# Mutating a minibinder against a bacterial polyketide cyclase/dehydrase family protein

An arginine projected from the first strand of the target, a bacterial protein of the polyketide cyclase/dehydrase and lipid transport family. The binding site ran along this strand and across a neighboring hydrophobic surface of helix and loops. All effects described here were evaluated at the interface of computationally predicted structures, and none was measured.

Target sequence: MLITKHSIRIKVKPEAIWKLWEKIDEWPKWDHGIETSQLDGRFEAGSQGWLKPKGAPKVSFVIIEAVPFKKFHDRSFLPLTKLDFIHTIEQEGEYSVVTHQVEMTGLLTFIFSKIIGTGIKKDMPTAMEKLIQQAELTR

Starting 80-residue binder: GEVEEDEVIIEGRRFRRVRERRGGIEVEYYVDESPEDDMSPREILRAMIGVILLAAALGADPEMVQQLIEYARFFYLKNQ

Structure prediction before any mutation:
């Protein structure tokens, strides 16, 4: 089930975006919807971590795929439900097209799409704007 | 800026695809307009409580039941 998909085409180098994605422990510094976040090990497939959103329960995740400067896919685990975050960068000349796509699957998707998915959908535009603003500052 | 909209069906759900252009920024996003969004917060909370009670009755892992309770509490507090 597609929860949300949000793409922004901007004049920022892929390296600037990737540098922010790979530093999961630092996400709260620019994404104020996140209270704390931690990755155990390297930013690569199979590495596990957890994330505490503001006002929401802590959730554990695993990195499914990480292709430097192109794609980062993580999967969070809810009761009987999976939440997949798929982050991509496609370079178009001096521009980068940054996409965040969120998909939910599992037995309790019909419930969690309403209690978690609605918030993700509502917050995604602001979260991506903050990511881009931070990337522009760090050039 | 310039705004363009059309309709897309993804996995049987109806989405409004919005394309917006502002200066040097182009944004594209998808808005779910499926009829299943007619459940009230009270109905959603009742469904969550039903799932919690059923999971407990079926002998589900206590940690999973506790997680379900935490999400029910989160939803209650968010929706007053």
């Amino acid at each position: 089930m597609l929860i949300t998909k949000h793409s922004i085409r901007i004049k920022v180098k892929p390296e600037a975006i990737w540098k922010l994605w790979e530093k999961i422990d630092e996400w709260p510094k620019w994404d104020h919807g996140i209270e704390t976040s931690q990755l155990d090990g390297r930013f690569e497939a199979g590495s596990q971590g957890w994330l505490k959103p503001k006002g929401a329960p802590k959730v554990s995740f695993v990195i499914i795929e990480a292709v430097p400067f192109k794609k980062f896919h993580d999967r969070s685990f809810l009761p009987l439900t999976k939440l997949d975050f798929i982050h991509t960068i496609e370079q178009e000349g001096e521009y980068s097209v940054v996409t965040h796509q969120v998909e939910m699957t599992g037995l309790l998707t019909f419930i969690f799409s309403k209690i978690i998915g609605t918030g993700i959908k509502k917050d995604m535009p602001t979260a991506m704007e903050k990511l881009i603003q931070q990337a522009e500052l760090t050039r | 800026g310039e705004v363009e909209e059309d309709e897309v069906i993804i996995e049987g759900r109806r989405f409004r695809r919005v394309r917006e252009r502002r200066g040097g920024i182009e944004v594209e996003y998808y808005v779910d307009e499926s009829p299943e969004d007619d459940m009230s917060p009270r109905e959603i909370l009742r469904a969550m409580i039903g799932v919690i009670l059923l999971a407990a009755a079926l002998g589900a892992d206590p940690e999973m039941v506790q997680q379900l309770i935490e999400y029910a509490r989160f939803f209650y507090l968010k929706n007053q």

The binder's third strand paired with the target strand carrying that arginine, R9, while its two helices lay against target P57, P79 and the stretch from L108 to I116. Each step mutated the best design so far and was compared with it. Mutations always refer to the binder.

## 1. I25→R, Y71→F, F75→Y

Following I25→R, Y71→F and F75→Y, the complex showed essentially unchanged predicted binding. On the third strand, I25 had touched only target I10, whereas arginine also reached I8 and I132 and formed salt bridges with E129 and E136. On the second helix, F71 kept the tyrosine's hydrophobic partners and added target I115, which position 75 also continued to touch. The extra contacts brought no clear benefit, and the starting design was retained.

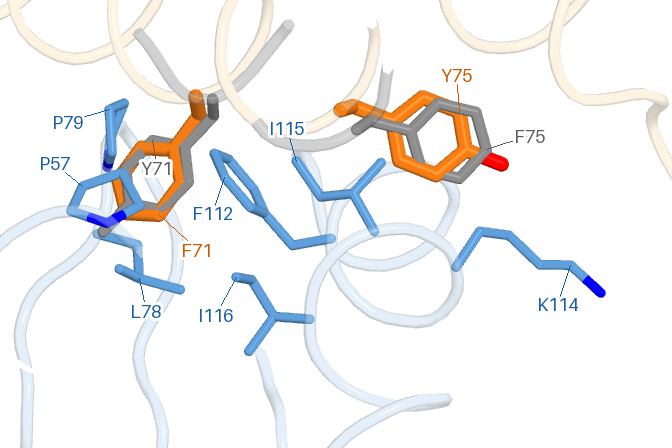
Y71→F and F75→Y near target P57, F112 and I115, with old side chains gray, new ones orange and target residues blue. Dashes in these pictures mark polar contacts in a single prediction; the description keeps to bonds found in a majority of the models.

## 2. E11→P, E26→R, F75→W

Applied to the starting design, E11→P, E26→R and F75→W were predicted to be binding-neutral and were not kept. Loop residue 11 lost a marginal contact with target M1, and W75 still covered target I115. On the third strand, R26 exchanged a salt bridge to target R9 for a close like charge, but preserved the backbone hydrogen bond and side-chain packing. That salt bridge therefore appeared dispensable in this combination.

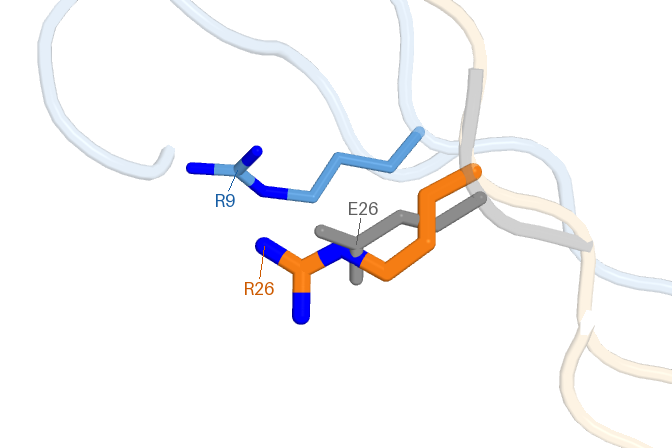
E26→R beside target R9.

## 3. E11→D, I25→V, A47→L

The combination of E11→D, I25→V and A47→L tended to leave modelled binding alone and was set aside. D11 only grazed the target's N-terminus, and the shorter V25 loosened its contact with target I10. In the first helix, L47 reached target F110 and I111, where alanine had hardly made contact. Small gains and losses may have cancelled.

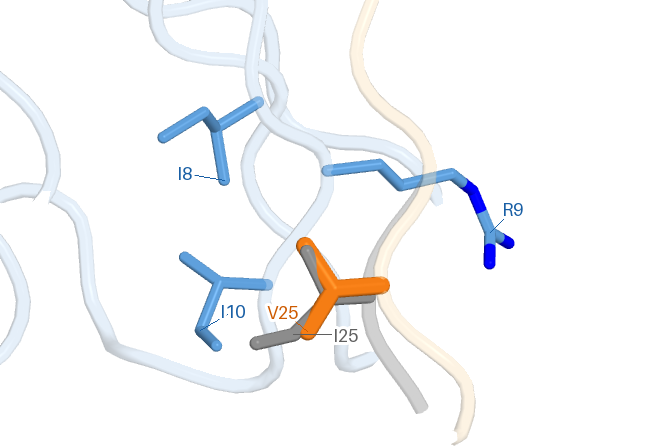
I25→V opposite target I8, R9 and I10.

## 4. Y30→F, V51→I, Y71→S

Following Y30→F, V51→I and Y71→S, predicted binding was impaired, so none was kept. F30 preserved the strand contacts with target K5, and I51, in the first helix, added target I111 to its contact with L108. Y71 had nestled among target P57, L78, P79, F112 and I116, but serine touched only F112. Emptying this hydrophobic pocket was the likeliest cause.

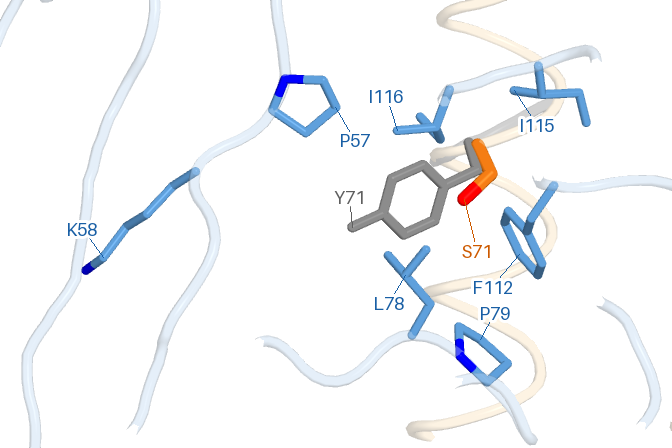
Y71→S among target P57, L78, P79, F112 and I116.

## 5. I25→R, V27→Y, F75→Y

Applied to the starting design, I25→R, V27→Y and F75→Y favored binding in the prediction, giving a new best design so far. R25 again bridged to target E129 and E136, and Y75 stayed against I115. V27 had rested on target H6 and I8; tyrosine gave up H6, kept I8 and reached across to hydrogen-bond with E129 on the adjacent helix. The other two mutations had appeared in step 1 without a gain, which suggested a role for Y27, although that step also differed at position 71.

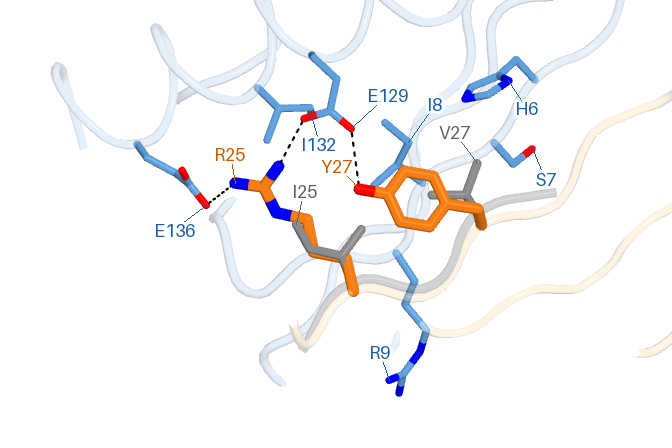
I25→R and V27→Y near target I8, E129 and E136.

## 6. E26→L, E28→T, E70→R

Together, E26→L, E28→T and E70→R greatly worsened predicted binding and were dropped. Both strand positions kept their backbone hydrogen bonds, to target R9 and S7, but L26 lost the salt bridge and the packing against R9. On the second helix, R70 made fuller contact with target P57. Losing side-chain contact with R9 may have contributed, though the mutations were not tested separately.

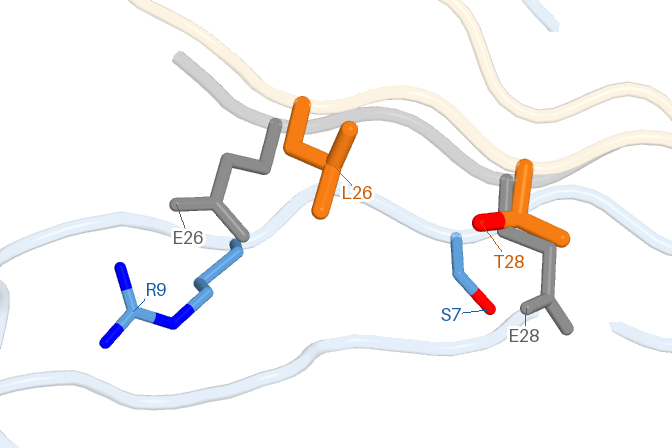
E26→L and E28→T facing target R9 and S7.

## 7. A47→M, F74→R, Y75→R

Following A47→M, F74→R and Y75→R, the modelled complex showed severely impaired binding, and the set was discarded. M47 touched target I111, as alanine had in this design. On the second helix, F74 had covered target G55, A56, P57 and I116, and Y75 had covered I115. The arginines merely brushed target G55 and G119, and other helix contacts disappeared. Two charged side chains were probably a poor match for this nonpolar surface.

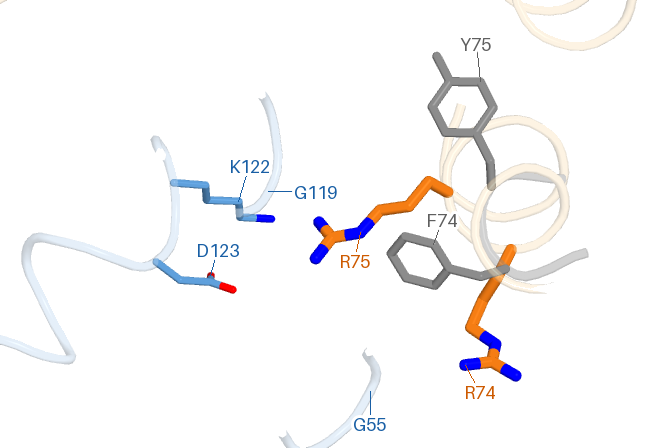
F74→R and Y75→R near target G55 and G119, with the old binder laid onto the new pose.

## 8. R13→Q, V51→P, Y75→W

Applied to the best design so far, R13→Q, V51→P and Y75→W were computed to be binding-neutral and were not adopted. On the second strand, Q13 kept the contact with target M1 and added a hydrogen bond to the L2 backbone. P51 still touched target L108, and W75 still touched I115. As in step 2, position 75 seemed to accept a larger aromatic ring.

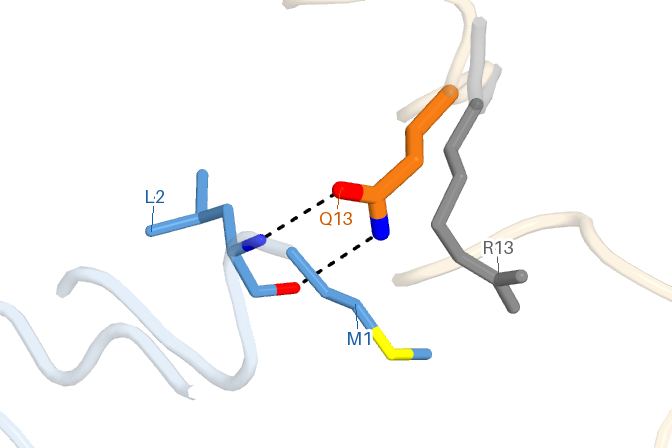
R13→Q beside target M1 and L2.

## 9. R25→I, Y27→V, V51→I

The set R25→I, Y27→V and V51→I left predicted binding about the same and was not carried forward. The two reversions removed the salt bridges and hydrogen bond to target E129 and E136, while I51 and binder I44 each gained contact with target I111. This packing may have compensated, but the result also cautioned against treating the polar contacts from step 5 as essential.

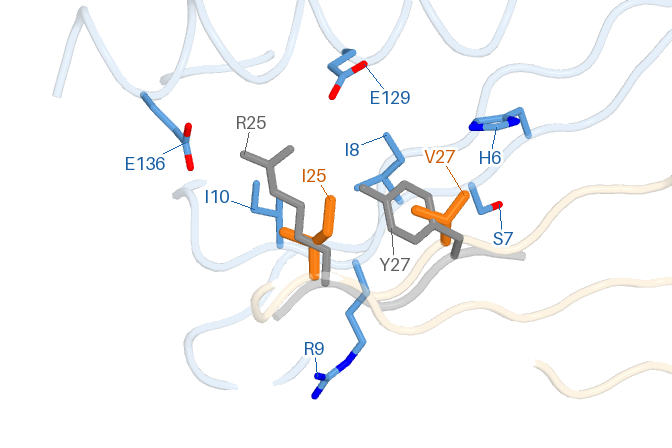
R25→I and Y27→V near target H6, I10, E129 and E136.

## 10. R25→E, E26→D, Y30→F

Following R25→E, E26→D and Y30→F, predicted binding was impaired, and the mutations were rejected. E25 lost the bridges to target E129 and E136, plausibly through charge repulsion, and the shorter D26 lost its backbone bond and salt bridge to R9. F30 paired with target S7 instead of K5, suggesting that the strand had slipped out of register.

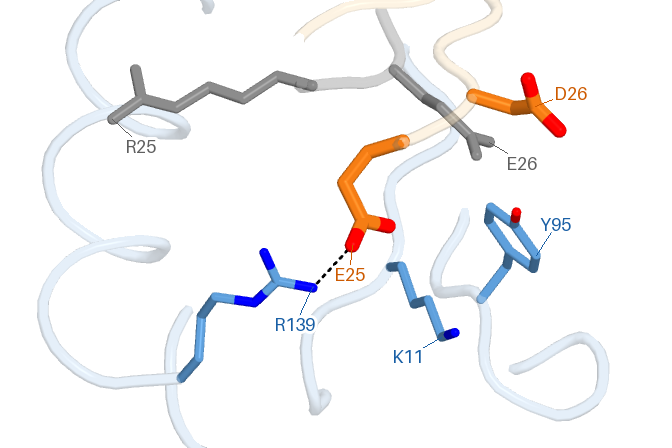
R25→E and E26→D near target K11 and Y95, with the old binder laid onto the new pose.

## 11. E26→Q, Y29→F, L68→N

Applied to the best design so far, E26→Q, Y29→F and L68→N strongly disfavored binding in the model and were not kept. Q26 lost only the salt bridge to target R9, and F29 stayed against H6. On the second helix, L68 had spanned target P79 and F112, but asparagine no longer reached F112. Since step 2 tolerated losing the salt bridge, a polar amide on this hydrophobic patch was the stronger suspect.

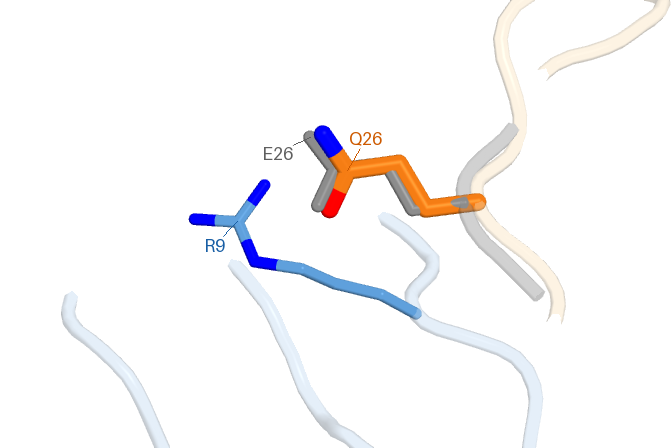
E26→Q beside target R9.

## 12. E7→M, E43→D, F74→V

Together, E7→M, E43→D and F74→V improved predicted binding and became part of the best design so far. Position 7, on the first strand, and position 43, on the first helix, had no stable target contact before or after. V74 retained target P57 but gave up G55, A56 and I116. The contacts did not explain the gain, and no single mutation could be credited.

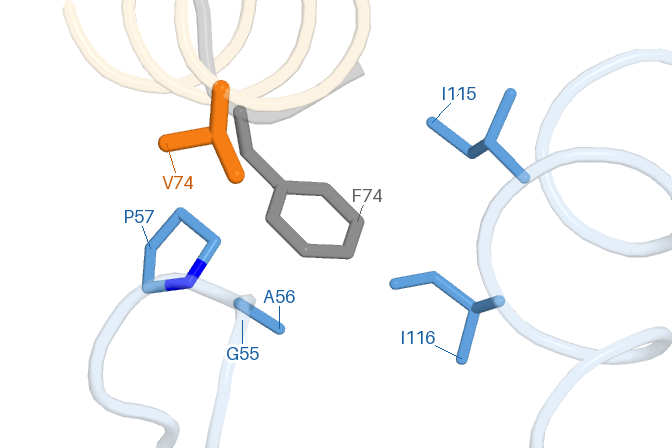
F74→V near target G55, A56, P57 and I116.

## 13. A47→I, Y71→F, V74→F

Following A47→I, Y71→F and V74→F, predicted binding was about unchanged, so the design from step 12 stood. I47 reached target F110 and I111, F71 kept every pocket contact except I115, and F74 again covered target G55 and A56. As in step 1, the hydroxyl at position 71 seemed unnecessary, and broader hydrophobic coverage brought no evident reward.

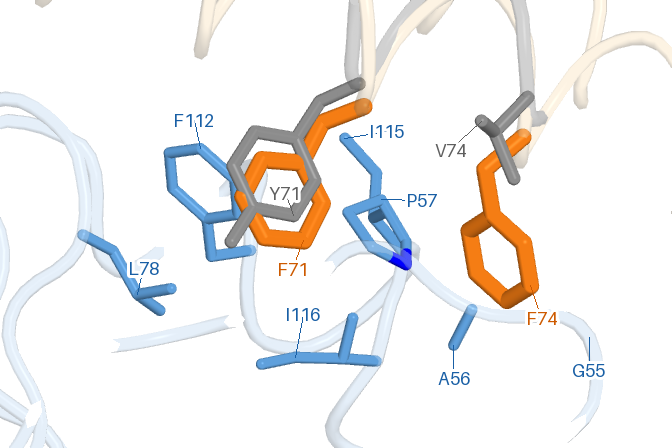
Y71→F and V74→F near target G55, P57, F112 and I115.

## 14. R13→L, L68→K, E70→D

Applied to the best design so far, R13→L, L68→K and E70→D strongly disfavored predicted binding and were discarded. R13 had touched target M1, L68 had touched P79 and F112, and E70 had touched P57. The variant could not be placed reliably on the target, so its contacts were unknown. A charge on the hydrophobic patch at position 68 was a plausible cause, consistent with step 11.

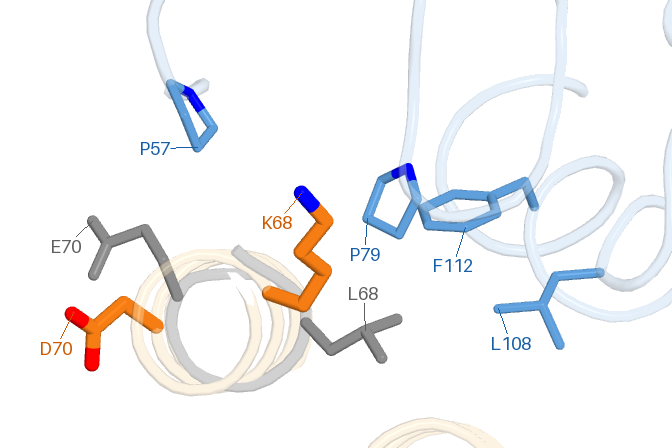
L68→K and E70→D with target P57, P79 and F112.

## 15. F15→Y, E26→A, Y71→M

The combination of F15→Y, E26→A and Y71→M tended to worsen modelled binding and was dropped. On the second strand, Y15 stayed against target L2 and added a hydrogen bond to its backbone. A26 still touched target R9 but formed no salt bridge. M71 lost target L78 and I115, and binder L68 lost F112, suggesting that a flexible chain filled the pocket less well than a ring.

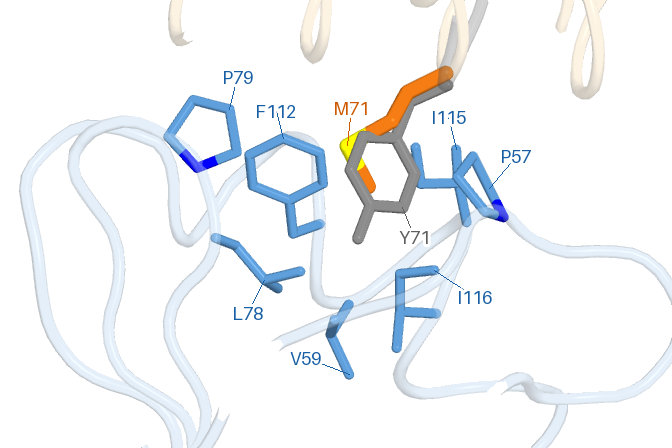
Y71→M among target P57, L78, F112 and I115.

## 16. R13→M, Y27→F, Y29→F

Following R13→M, Y27→F and Y29→F, predicted binding was severely impaired, and none was retained. The three positions still touched target M1, I8 and H6, respectively. F27 lost the hydrogen bond to target E129, while binder R22 gained a salt bridge there. Step 9 had tolerated losing that bond, so the contacts did not account for so large a decline.

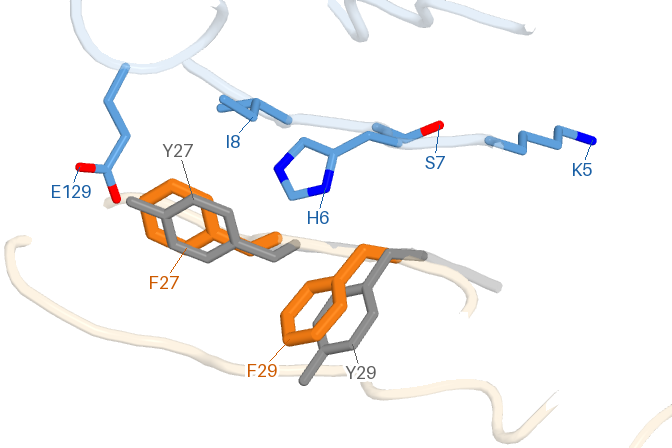
Y27→F and Y29→F near target H6, I8 and E129.

## 17. E11→P, Y27→R, E28→Q

Applied to the best design so far, E11→P, Y27→R and E28→Q strongly disfavored computed binding and were rejected. P11 lost the hydrogen bond that E11 now made to the target M1 backbone, along with a close like charge at target E103. R27 kept target I8 and replaced the hydrogen bond to E129 with a salt bridge, and Q28 stayed paired with S7. These modest changes left the size of the loss unexplained.

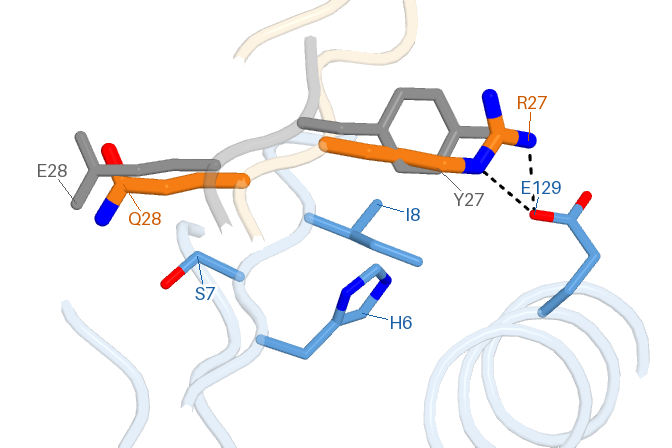
Y27→R and E28→Q near target S7, I8 and E129.

## 18. R25→Q, E28→L, V74→F

Together, R25→Q, E28→L and V74→F greatly worsened predicted binding and were not kept. Q25 lost both salt bridges and only skimmed target I10, K11 and E136. The binder shifted, with L28 pairing to target R9 instead of S7, while F74 regained its original contacts. Because earlier designs accommodated F74, the altered strand register was the likelier explanation.

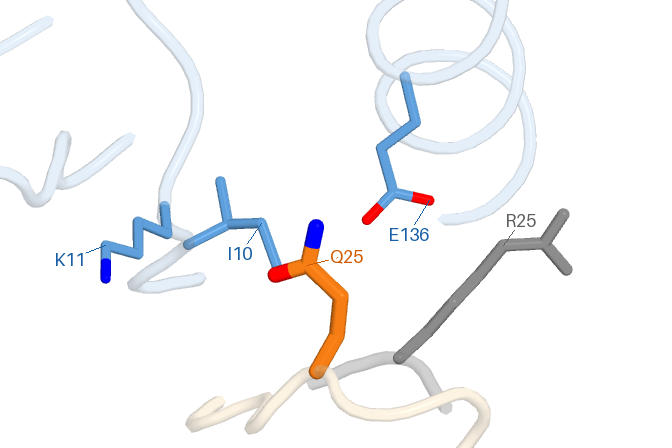
R25→Q near target I10, K11 and E136, with the old binder laid onto the new pose.

## 19. E26→S, Y27→E, K78→I

Following E26→S, Y27→E and K78→I, the complex showed impaired predicted binding, and the set was discarded. S26 kept only its backbone bond to target R9. E27 still touched target I8 but hydrogen-bonded to H6 instead of E129, perhaps repelled by the acid, and binder R25 lost its bridge to target E136. Closer contact between I78, late in the second helix, and target G55 evidently did not compensate.

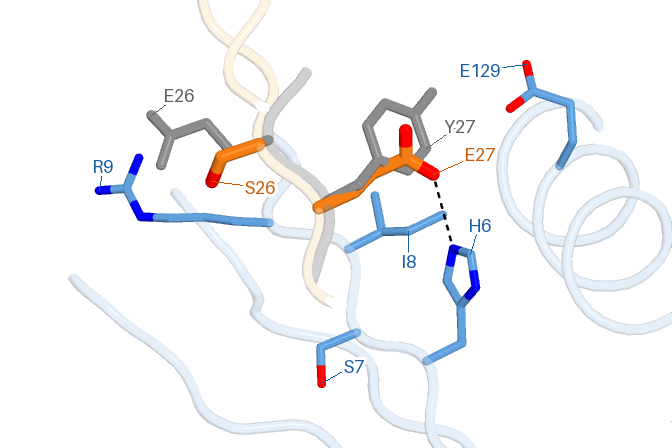
Y27→E and E26→S near target H6, I8, R9 and E129.

## The best design and what the target favors

The best design overall came from step 12. It carried E7→M, I25→R, V27→Y, E43→D, F74→V and F75→Y, had a confidently modelled interface, and was predicted to bind better than the start.

Final sequence: GEVEEDMVIIEGRRFRRVRERRGGREYEYYVDESPEDDMSPRDILRAMIGVILLAAALGADPEMVQQLIEYARVYYLKNQ

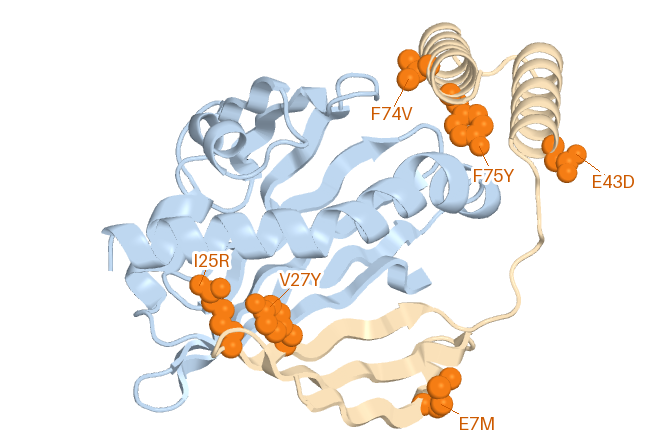
The final complex, with the target pale blue, the binder pale orange and side chains that differ from the start as orange spheres.

Because mutations always came in groups, the preferences at individual positions remained inferences. Along the strand, the predictions favored keeping binder positions 26, 28 and 30 paired with target R9, S7 and K5. Position 26 suited a long, charged side chain lying along R9: glutamate formed a salt bridge, arginine was tolerated, and shorter or uncharged replacements appeared only in poorer designs. R25 and Y27 complemented target I8, E129 and E136, although isoleucine and valine did about as well alongside I51. The predictions argued against acids at either position. They also favored leaving E28, Y29, Y30 and E70 alone, since every change there accompanied a loss, often without a clear reason.

On the second helix, the predictions favored an aromatic ring at position 71 in the pocket formed by target P57, L78, P79, F112 and I116, leucine at 68 against P79 and F112, valine or phenylalanine at 74 against P57, and an aromatic ring at 75 against I115. In the first helix, M48 and V51 covered target I111, I115 and L108, and larger side chains at 47 or 51 gave no clear gain. The main changes to avoid, according to the predictions, were charged or small polar side chains at 68, 71, 74 and 75, and any that displaced the strand pairing.